A minibinder against the SIS domain of Chlamydia pneumoniae CPn_0526

The binder covered a long, largely hydrophobic strip on the SIS domain of CPn_0526, an uncharacterized protein from Chlamydia pneumoniae. One helix face formed the middle of the strip, with the domain's first helix at one end and an extended loop at the other. Every structure and binding effect described here was computed rather than measured.

Target: LAEKILGHSGWVFFSGVGKSGCVARKLVATLQSLSERALFFSPVDLLHGDLGLVSPGDIVCLFSKSGETQELLDTVPHLKSRRAILVAITSMPYSNLAALSDLVVILPSVAELDPFNLIPTNSTTCQMIFGDFLAMLLFHSRGV

Starting binder, 89 residues: SEYERLIDGMGLENMSDEELIQLADDNHDWAMRQLMEEHEAGNSSYPEFKEKADELMPMVFYLLERVIEVLQRRLEEAASGGSSSSSSN

Predicted starting complex, target first:
Amino acid sequence: LAEKILGHSGWVFFSGVGKSGCVARKLVATLQSLSERALFFSPVDLLHGDLGLVSPGDIVCLFSKSGETQELLDTVPHLKSRRAILVAITSMPYSNLAALSDLVVILPSVAELDPFNLIPTNSTTCQMIFGDFLAMLLFHSRGV
Amino acid sequence: SEYERLIDGMGLENMSDEELIQLADDNHDWAMRQLMEEHEAGNSSYPEFKEKADELMPMVFYLLERVIEVLQRRLEEAASGGSSSSSSN
Repeated sequence: LAEKILGHSGWVFFSGVGKSGCVARKLVATLQSLSERALFFSPVDLLHGDLGLVSPGDIVCLFSKSGETQELLDTVPHLKSRRAILVAITSMPYSNLAALSDLVVILPSVAELDPFNLIPTNSTTCQMIFGDFLAMLLFHSRGV
Repeated sequence: SEYERLIDGMGLENMSDEELIQLADDNHDWAMRQLMEEHEAGNSSYPEFKEKADELMPMVFYLLERVIEVLQRRLEEAASGGSSSSSSN
């Protein structure tokens, strides 16, 4: 993934829903501090006209533990029509999001520690770790 | 792998929940420091730096996975009153 970002002169977009959206926003903030052309979008904002920001060859990274987040899947046809490079960042290699994406990053599938497994805290930790490694690779390549 | 053997030998089951959480966090921080030190040394090309990152990232994930497994087992035992009989994995 980092190599594609380094070779791309346009925008890299990050998105996710709920806690994964928070991870995407944090990563965007980190990358912007490194002077990367990075933006966050929500699926709702995309459907309300933000799709026009996406140019052919732009990279769109979608965070989804299950790879079945319907809000993200709903954006896929629109992103494909813009000829974006889709990246799925997921724990599920055979998910719909993974199948529809041009590049797939597989993160560990971990249990959540809450007693009902309703709060995705451990999966967001995996996403944050990945984001930190990505940021370090881009930082090294640019910072000389 | 050798780092997997090292982690498996640490006796994670003997550590408190707080110690396990701190260990996973410290390991992530340690990995980030290794990359920062490599960067600041100024001797690594991008492919060499990426090779180091690719070595470290699985180590961070492996320890985190093991910590979560121990914590999840403890949570399940507490919920069942400390018995794992009917829900014994």

The binder lay on this surface with its second and third helices. Its M32, L35, F49, V60 and F61 covered a hydrophobic centre built around target I129, F133, M136 and L137. At one end, binder H39, Y46 and K50 made polar contacts with target H140 or E3. At the other, the third helix ran past target T125 and N122 and along the loop from P108 to L113.

1. The first round combined Y46→F, I68→M and L75→V, and predicted binding was reduced relative to the starting design. Binder F46 kept the tyrosine's packing but lacked the hydroxyl that had hydrogen-bonded to target E3. Farther along the third helix, M68 exchanged target V110 for L113, and V75 moved from L113 to P115. The lost hydrogen bond was a plausible cost, although the rearranged loop contacts may also have mattered.

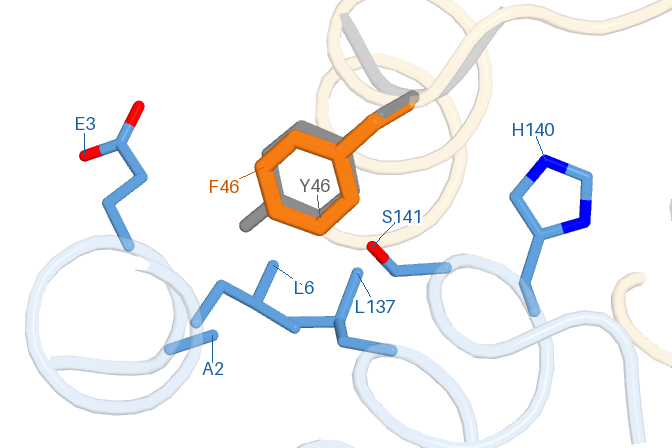
Y46→F beside target E3, L6, L137 and S141, with the old side chain gray, the new one orange and target residues blue. The close-ups each come from a single predicted structure, whose polar contacts are dashed; the description keeps to bonds found in a majority of the models.

2. With M36→I, A53→M and F61→H, the modelled interface deteriorated sharply, and the binder could not be placed reliably. Originally, M36 had rested on target M136 and F139, A53 on F133, and F61 among L107, P108, C126 and I129. A polar histidine probably suited that greasy patch poorly, but branching at 36 or extra bulk at 53 could also have spoiled the fit.

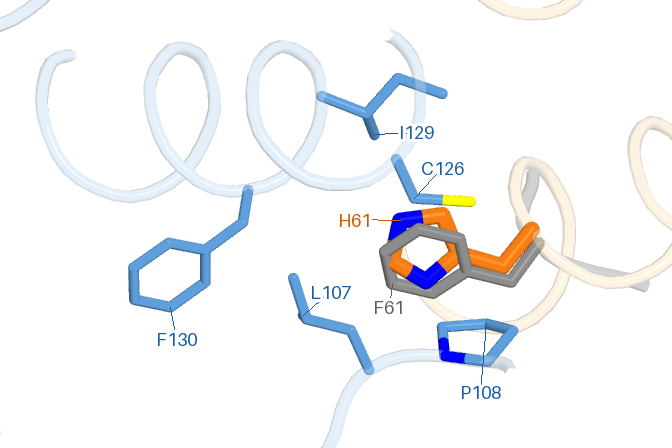
F61→H among target L107, P108, C126, I129 and F130.

3. The combination of H39→Q, Y46→F and K50→Q was predicted to be deleterious. Most packing survived, but the binder lost the hydrogen bond from 39 to target H140, along with both the hydrogen bond and the salt bridge to target E3. This suggested that the polar links at this end were collectively useful.

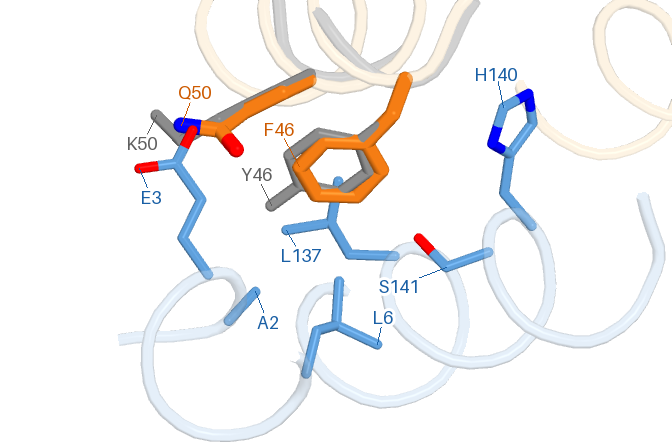
Y46→F and K50→Q near target E3, L6 and L137.

4. Next came L35→V, H39→Y and F49→A, which greatly reduced predicted binding and left no dependable model of the complex. Binder L35 and F49 had together covered target F133, M136 and L137, so shortening both probably left a gap in the core. Tyrosine may also have been unable to reproduce the hydrogen bond from H39 to target H140.

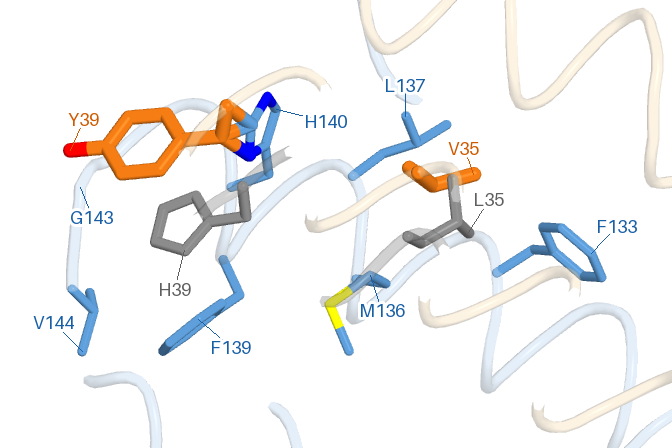
H39→Y and L35→V with target F133, M136, F139 and H140.

5. On its own, Q72→E was predicted to be about neutral. The glutamate retained the contact with target A111 and also reached L113, but formed no salt bridge. This peripheral site seemed to tolerate a charged side chain of similar size. The starting design remained the current lead.

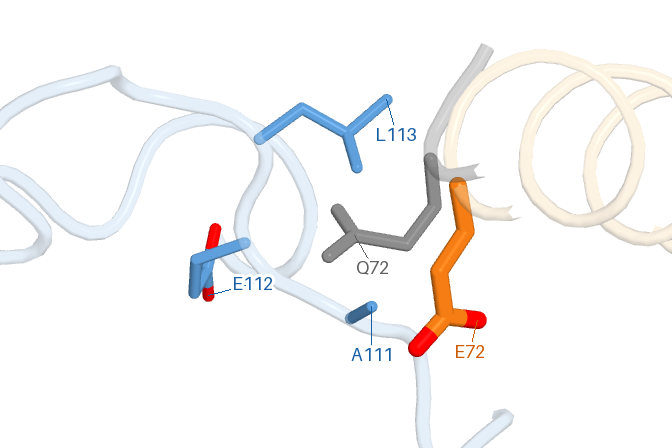
Q72→E alongside target A111, E112 and L113.

6. The single change F49→H was expected to reduce affinity severely. The phenylalanine had nestled against target M136, L137 and H140, whereas the histidine variant had no convincing bound arrangement. A smaller, more polar ring evidently could not substitute, which pointed to a need for hydrophobic bulk here.

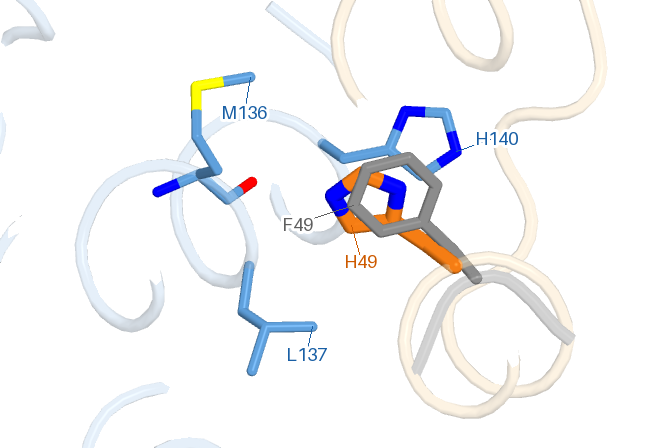
F49→H against target M136, L137 and H140.

7. A binder carrying L6→E, K50→E and R74→I was far inferior by the score, and its placement was uncertain. Neither its L6, in the first helix, nor its R74 had touched the target consistently. Reversing the charge at 50 replaced the salt-bridge partner of target E3 with a likely source of repulsion, though the other changes might have disturbed the binder's own fold.

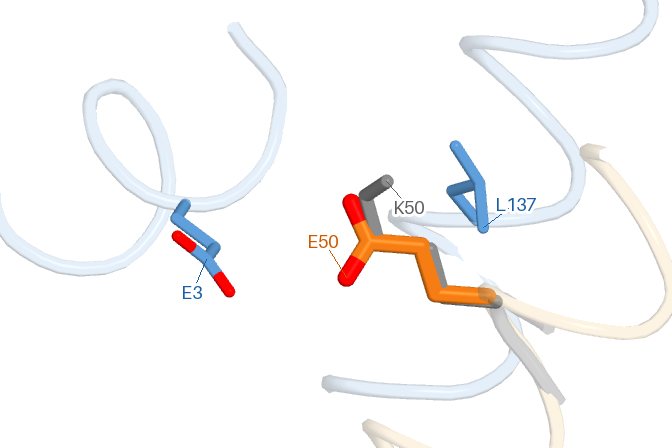
K50→E near target E3 and L137.

8. M57→K, L64→F and I68→V came together, and predicted binding was greatly improved. Binder L64 had touched only target T125, whereas F64 reached V110, I119, N122, T125 and C126. K57 still leaned on target F133, and V68 kept N122 while trading V110 for A111. The larger ring filling space between the target's helix and loop was the likeliest explanation, although it was never tested alone. This design became the current lead, with all three changes carried forward.

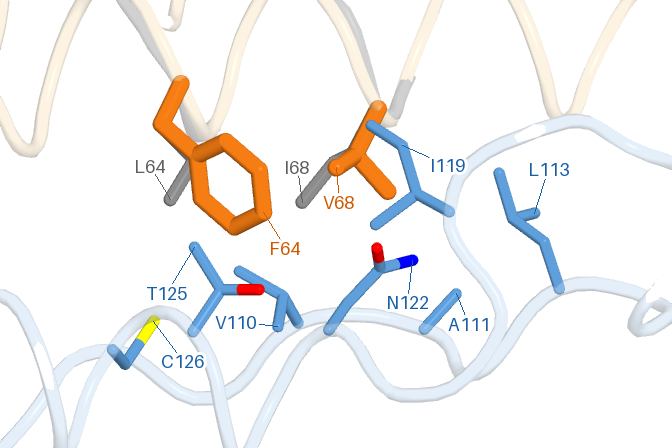
L64→F and I68→V among target V110, A111, I119, N122, T125 and C126.

9. Introducing L35→Y into that design made the modelled interface deteriorate badly. Leucine had fitted against target F133 and M136, and with tyrosine no trustworthy complex emerged. This central site probably had too little room for the ring, or no partner for its hydroxyl.

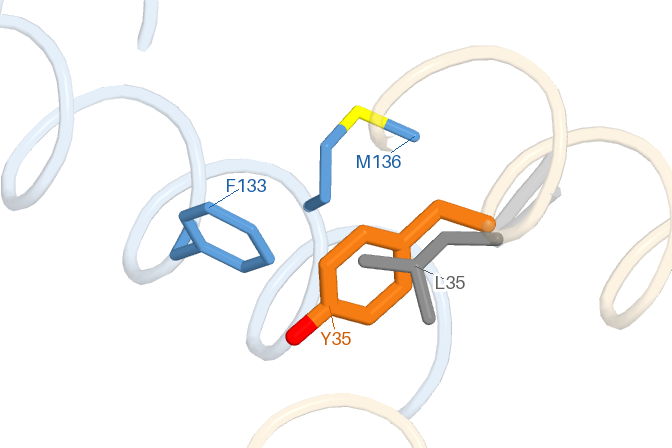
L35→Y beside target F133 and M136.

10. M36→Y, H39→N and F64→K were jointly predicted to be strongly deleterious, leaving the binding mode unresolved. Lysine put a flexible, charged chain where the ring had spanned target V110 and C126. The other two changes may have disrupted the second helix's hold on target M136, F139 and H140, so the blame could not be assigned.

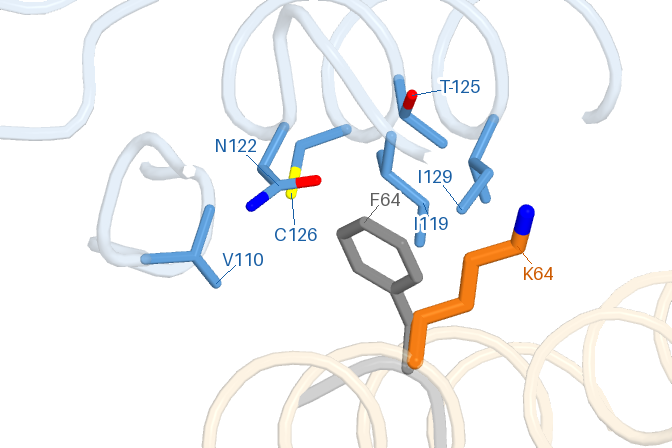
F64→K, laid onto the earlier design's pose, with target V110, I119, N122, T125 and C126.

11. Predicted binding was reduced by K50→R, V68→N and L75→H. Yet each gained polar contacts: R50 formed a salt bridge with target E3, N68 hydrogen-bonded to N122 and the A111 backbone, and H75 bonded to the L113 backbone. The contacts alone did not explain the result. Possibly the new bonds failed to repay the cost of stripping water from polar groups and losing the valine's packing.

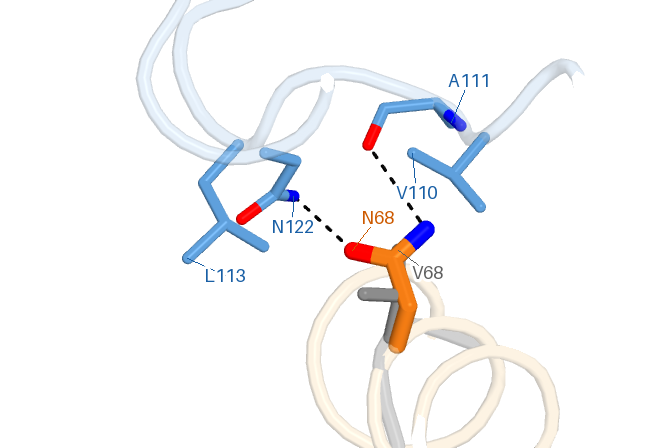
V68→N with target V110, A111, L113 and N122.

12. D29→A, a lone change in the second helix, was expected to enhance affinity. Neither side chain made a persistent contact with the target, so the effect was presumably indirect. Alanine favors a helix more than aspartate does, and removing a negative charge next to binder H28 might have eased the approach to target D132. A29 was kept in the current lead.

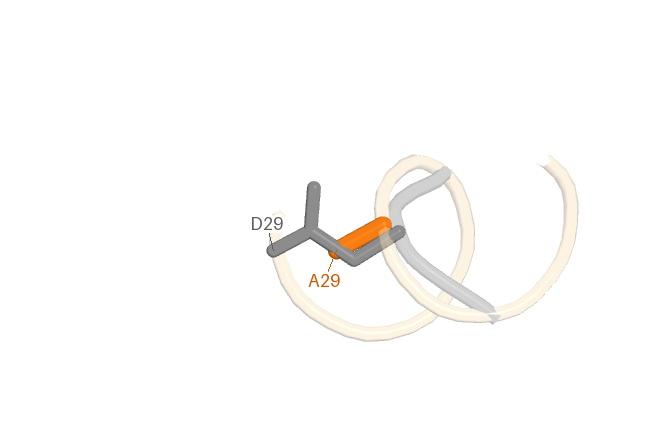
D29→A, with no target residue close enough to be drawn.

13. After K57→M, F64→P and R74→H, predicted binding fell steeply and no reliable complex was obtained. Position 57 merely regained its original residue, and 74 had lain outside the interface. Proline was the main suspect, since it removed the ring contacting target V110, N122, T125 and C126 and would tend to kink the third helix.

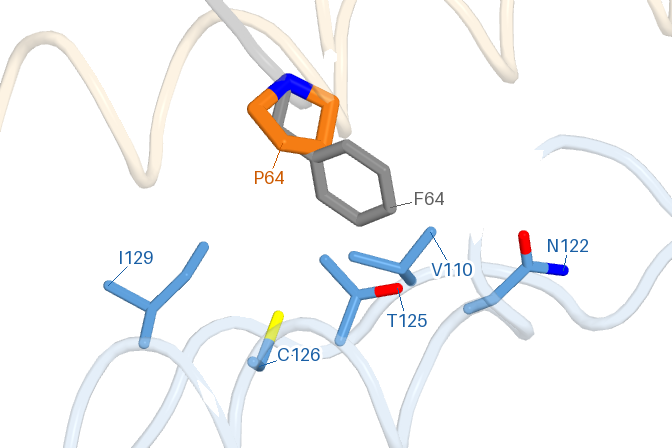
F64→P near target V110, N122, T125 and C126.

14. The variant with M32→V, S44→L and F61→I scored as far inferior, with no well-defined position on the target. Binder M32 had contacted target D132 and F133, while F61 had met P108, C126, I129 and F130. Shorter, branched side chains may have reached these poorly. Leucine could also have altered the binder loop where the S44 backbone hydrogen-bonded to target H140.

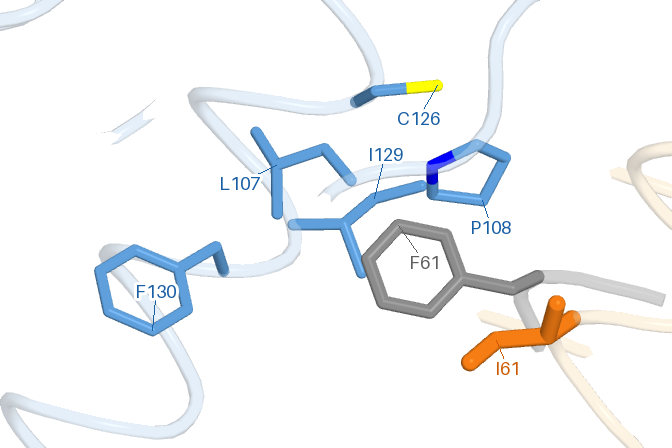
F61→I, laid onto the earlier design's pose, among target P108, C126, I129 and F130.

15. Combining S45→Y, K50→W and E65→I was predicted to be highly deleterious. Binder S45 had only grazed target H140, K50 had lain against E3 and L137, and E65 against P108. Large aromatics may have crowded the polar end of the site, but the model was too uncertain to show new contacts.

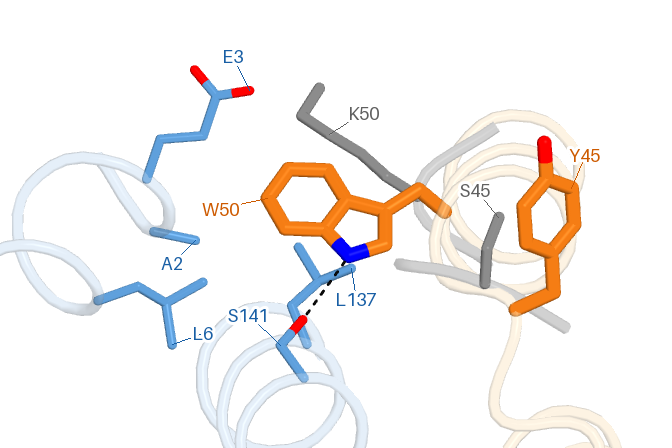
K50→W and S45→Y near target E3, L6, L137 and S141.

16. With A31→Y, K50→Y and F61→W, predicted binding was much reduced and the bound geometry could not be established. Each change added bulk, respectively near target F133, beside E3, and in the patch around C126 and I129. Overpacking was a reasonable guess, though no single change could be held responsible.

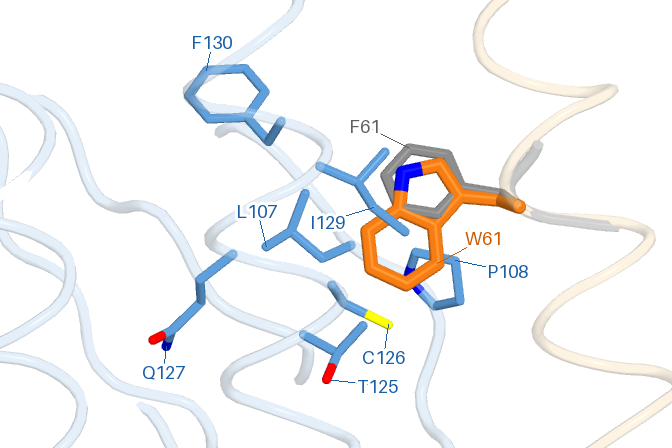
F61→W, laid onto the earlier design's pose, with target L107, P108, C126, I129 and F130.

The best design came from round 12 and carried D29→A, M57→K, L64→F and I68→V. Its predicted binding was greatly improved over the start, and its interface was modelled with confidence.

Final binder: SEYERLIDGMGLENMSDEELIQLADDNHAWAMRQLMEEHEAGNSSYPEFKEKADELKPMVFYLFERVVEVLQRRLEEAASGGSSSSSSN

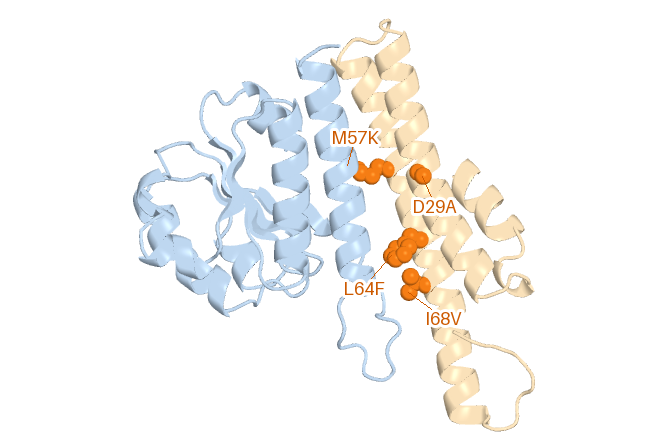
The final complex, with the target pale blue, the binder pale orange and the side chains that differ from the start as orange spheres.

For this target, the predictions favored a closely fitted hydrophobic face, with binder M32, L35, M36, F49, V60 and F61 covering the target helix from C126 to F139. Single changes supported leucine over tyrosine at 35, phenylalanine over histidine at 49, and alanine over aspartate at the non-contacting position 29. Grouped changes pointed to phenylalanine at 61 and 64, a compact nonpolar residue at 68, and retention of H39, Y46 and K50 opposite target H140 and E3. Binder H28 also kept its hydrogen bond to target D132, although it was never varied. The predictions disfavored designs that put polar groups into the hydrophobic core, shrank or enlarged its already fitted side chains, placed an acid or a bulky aromatic at 50, or introduced proline into the third helix.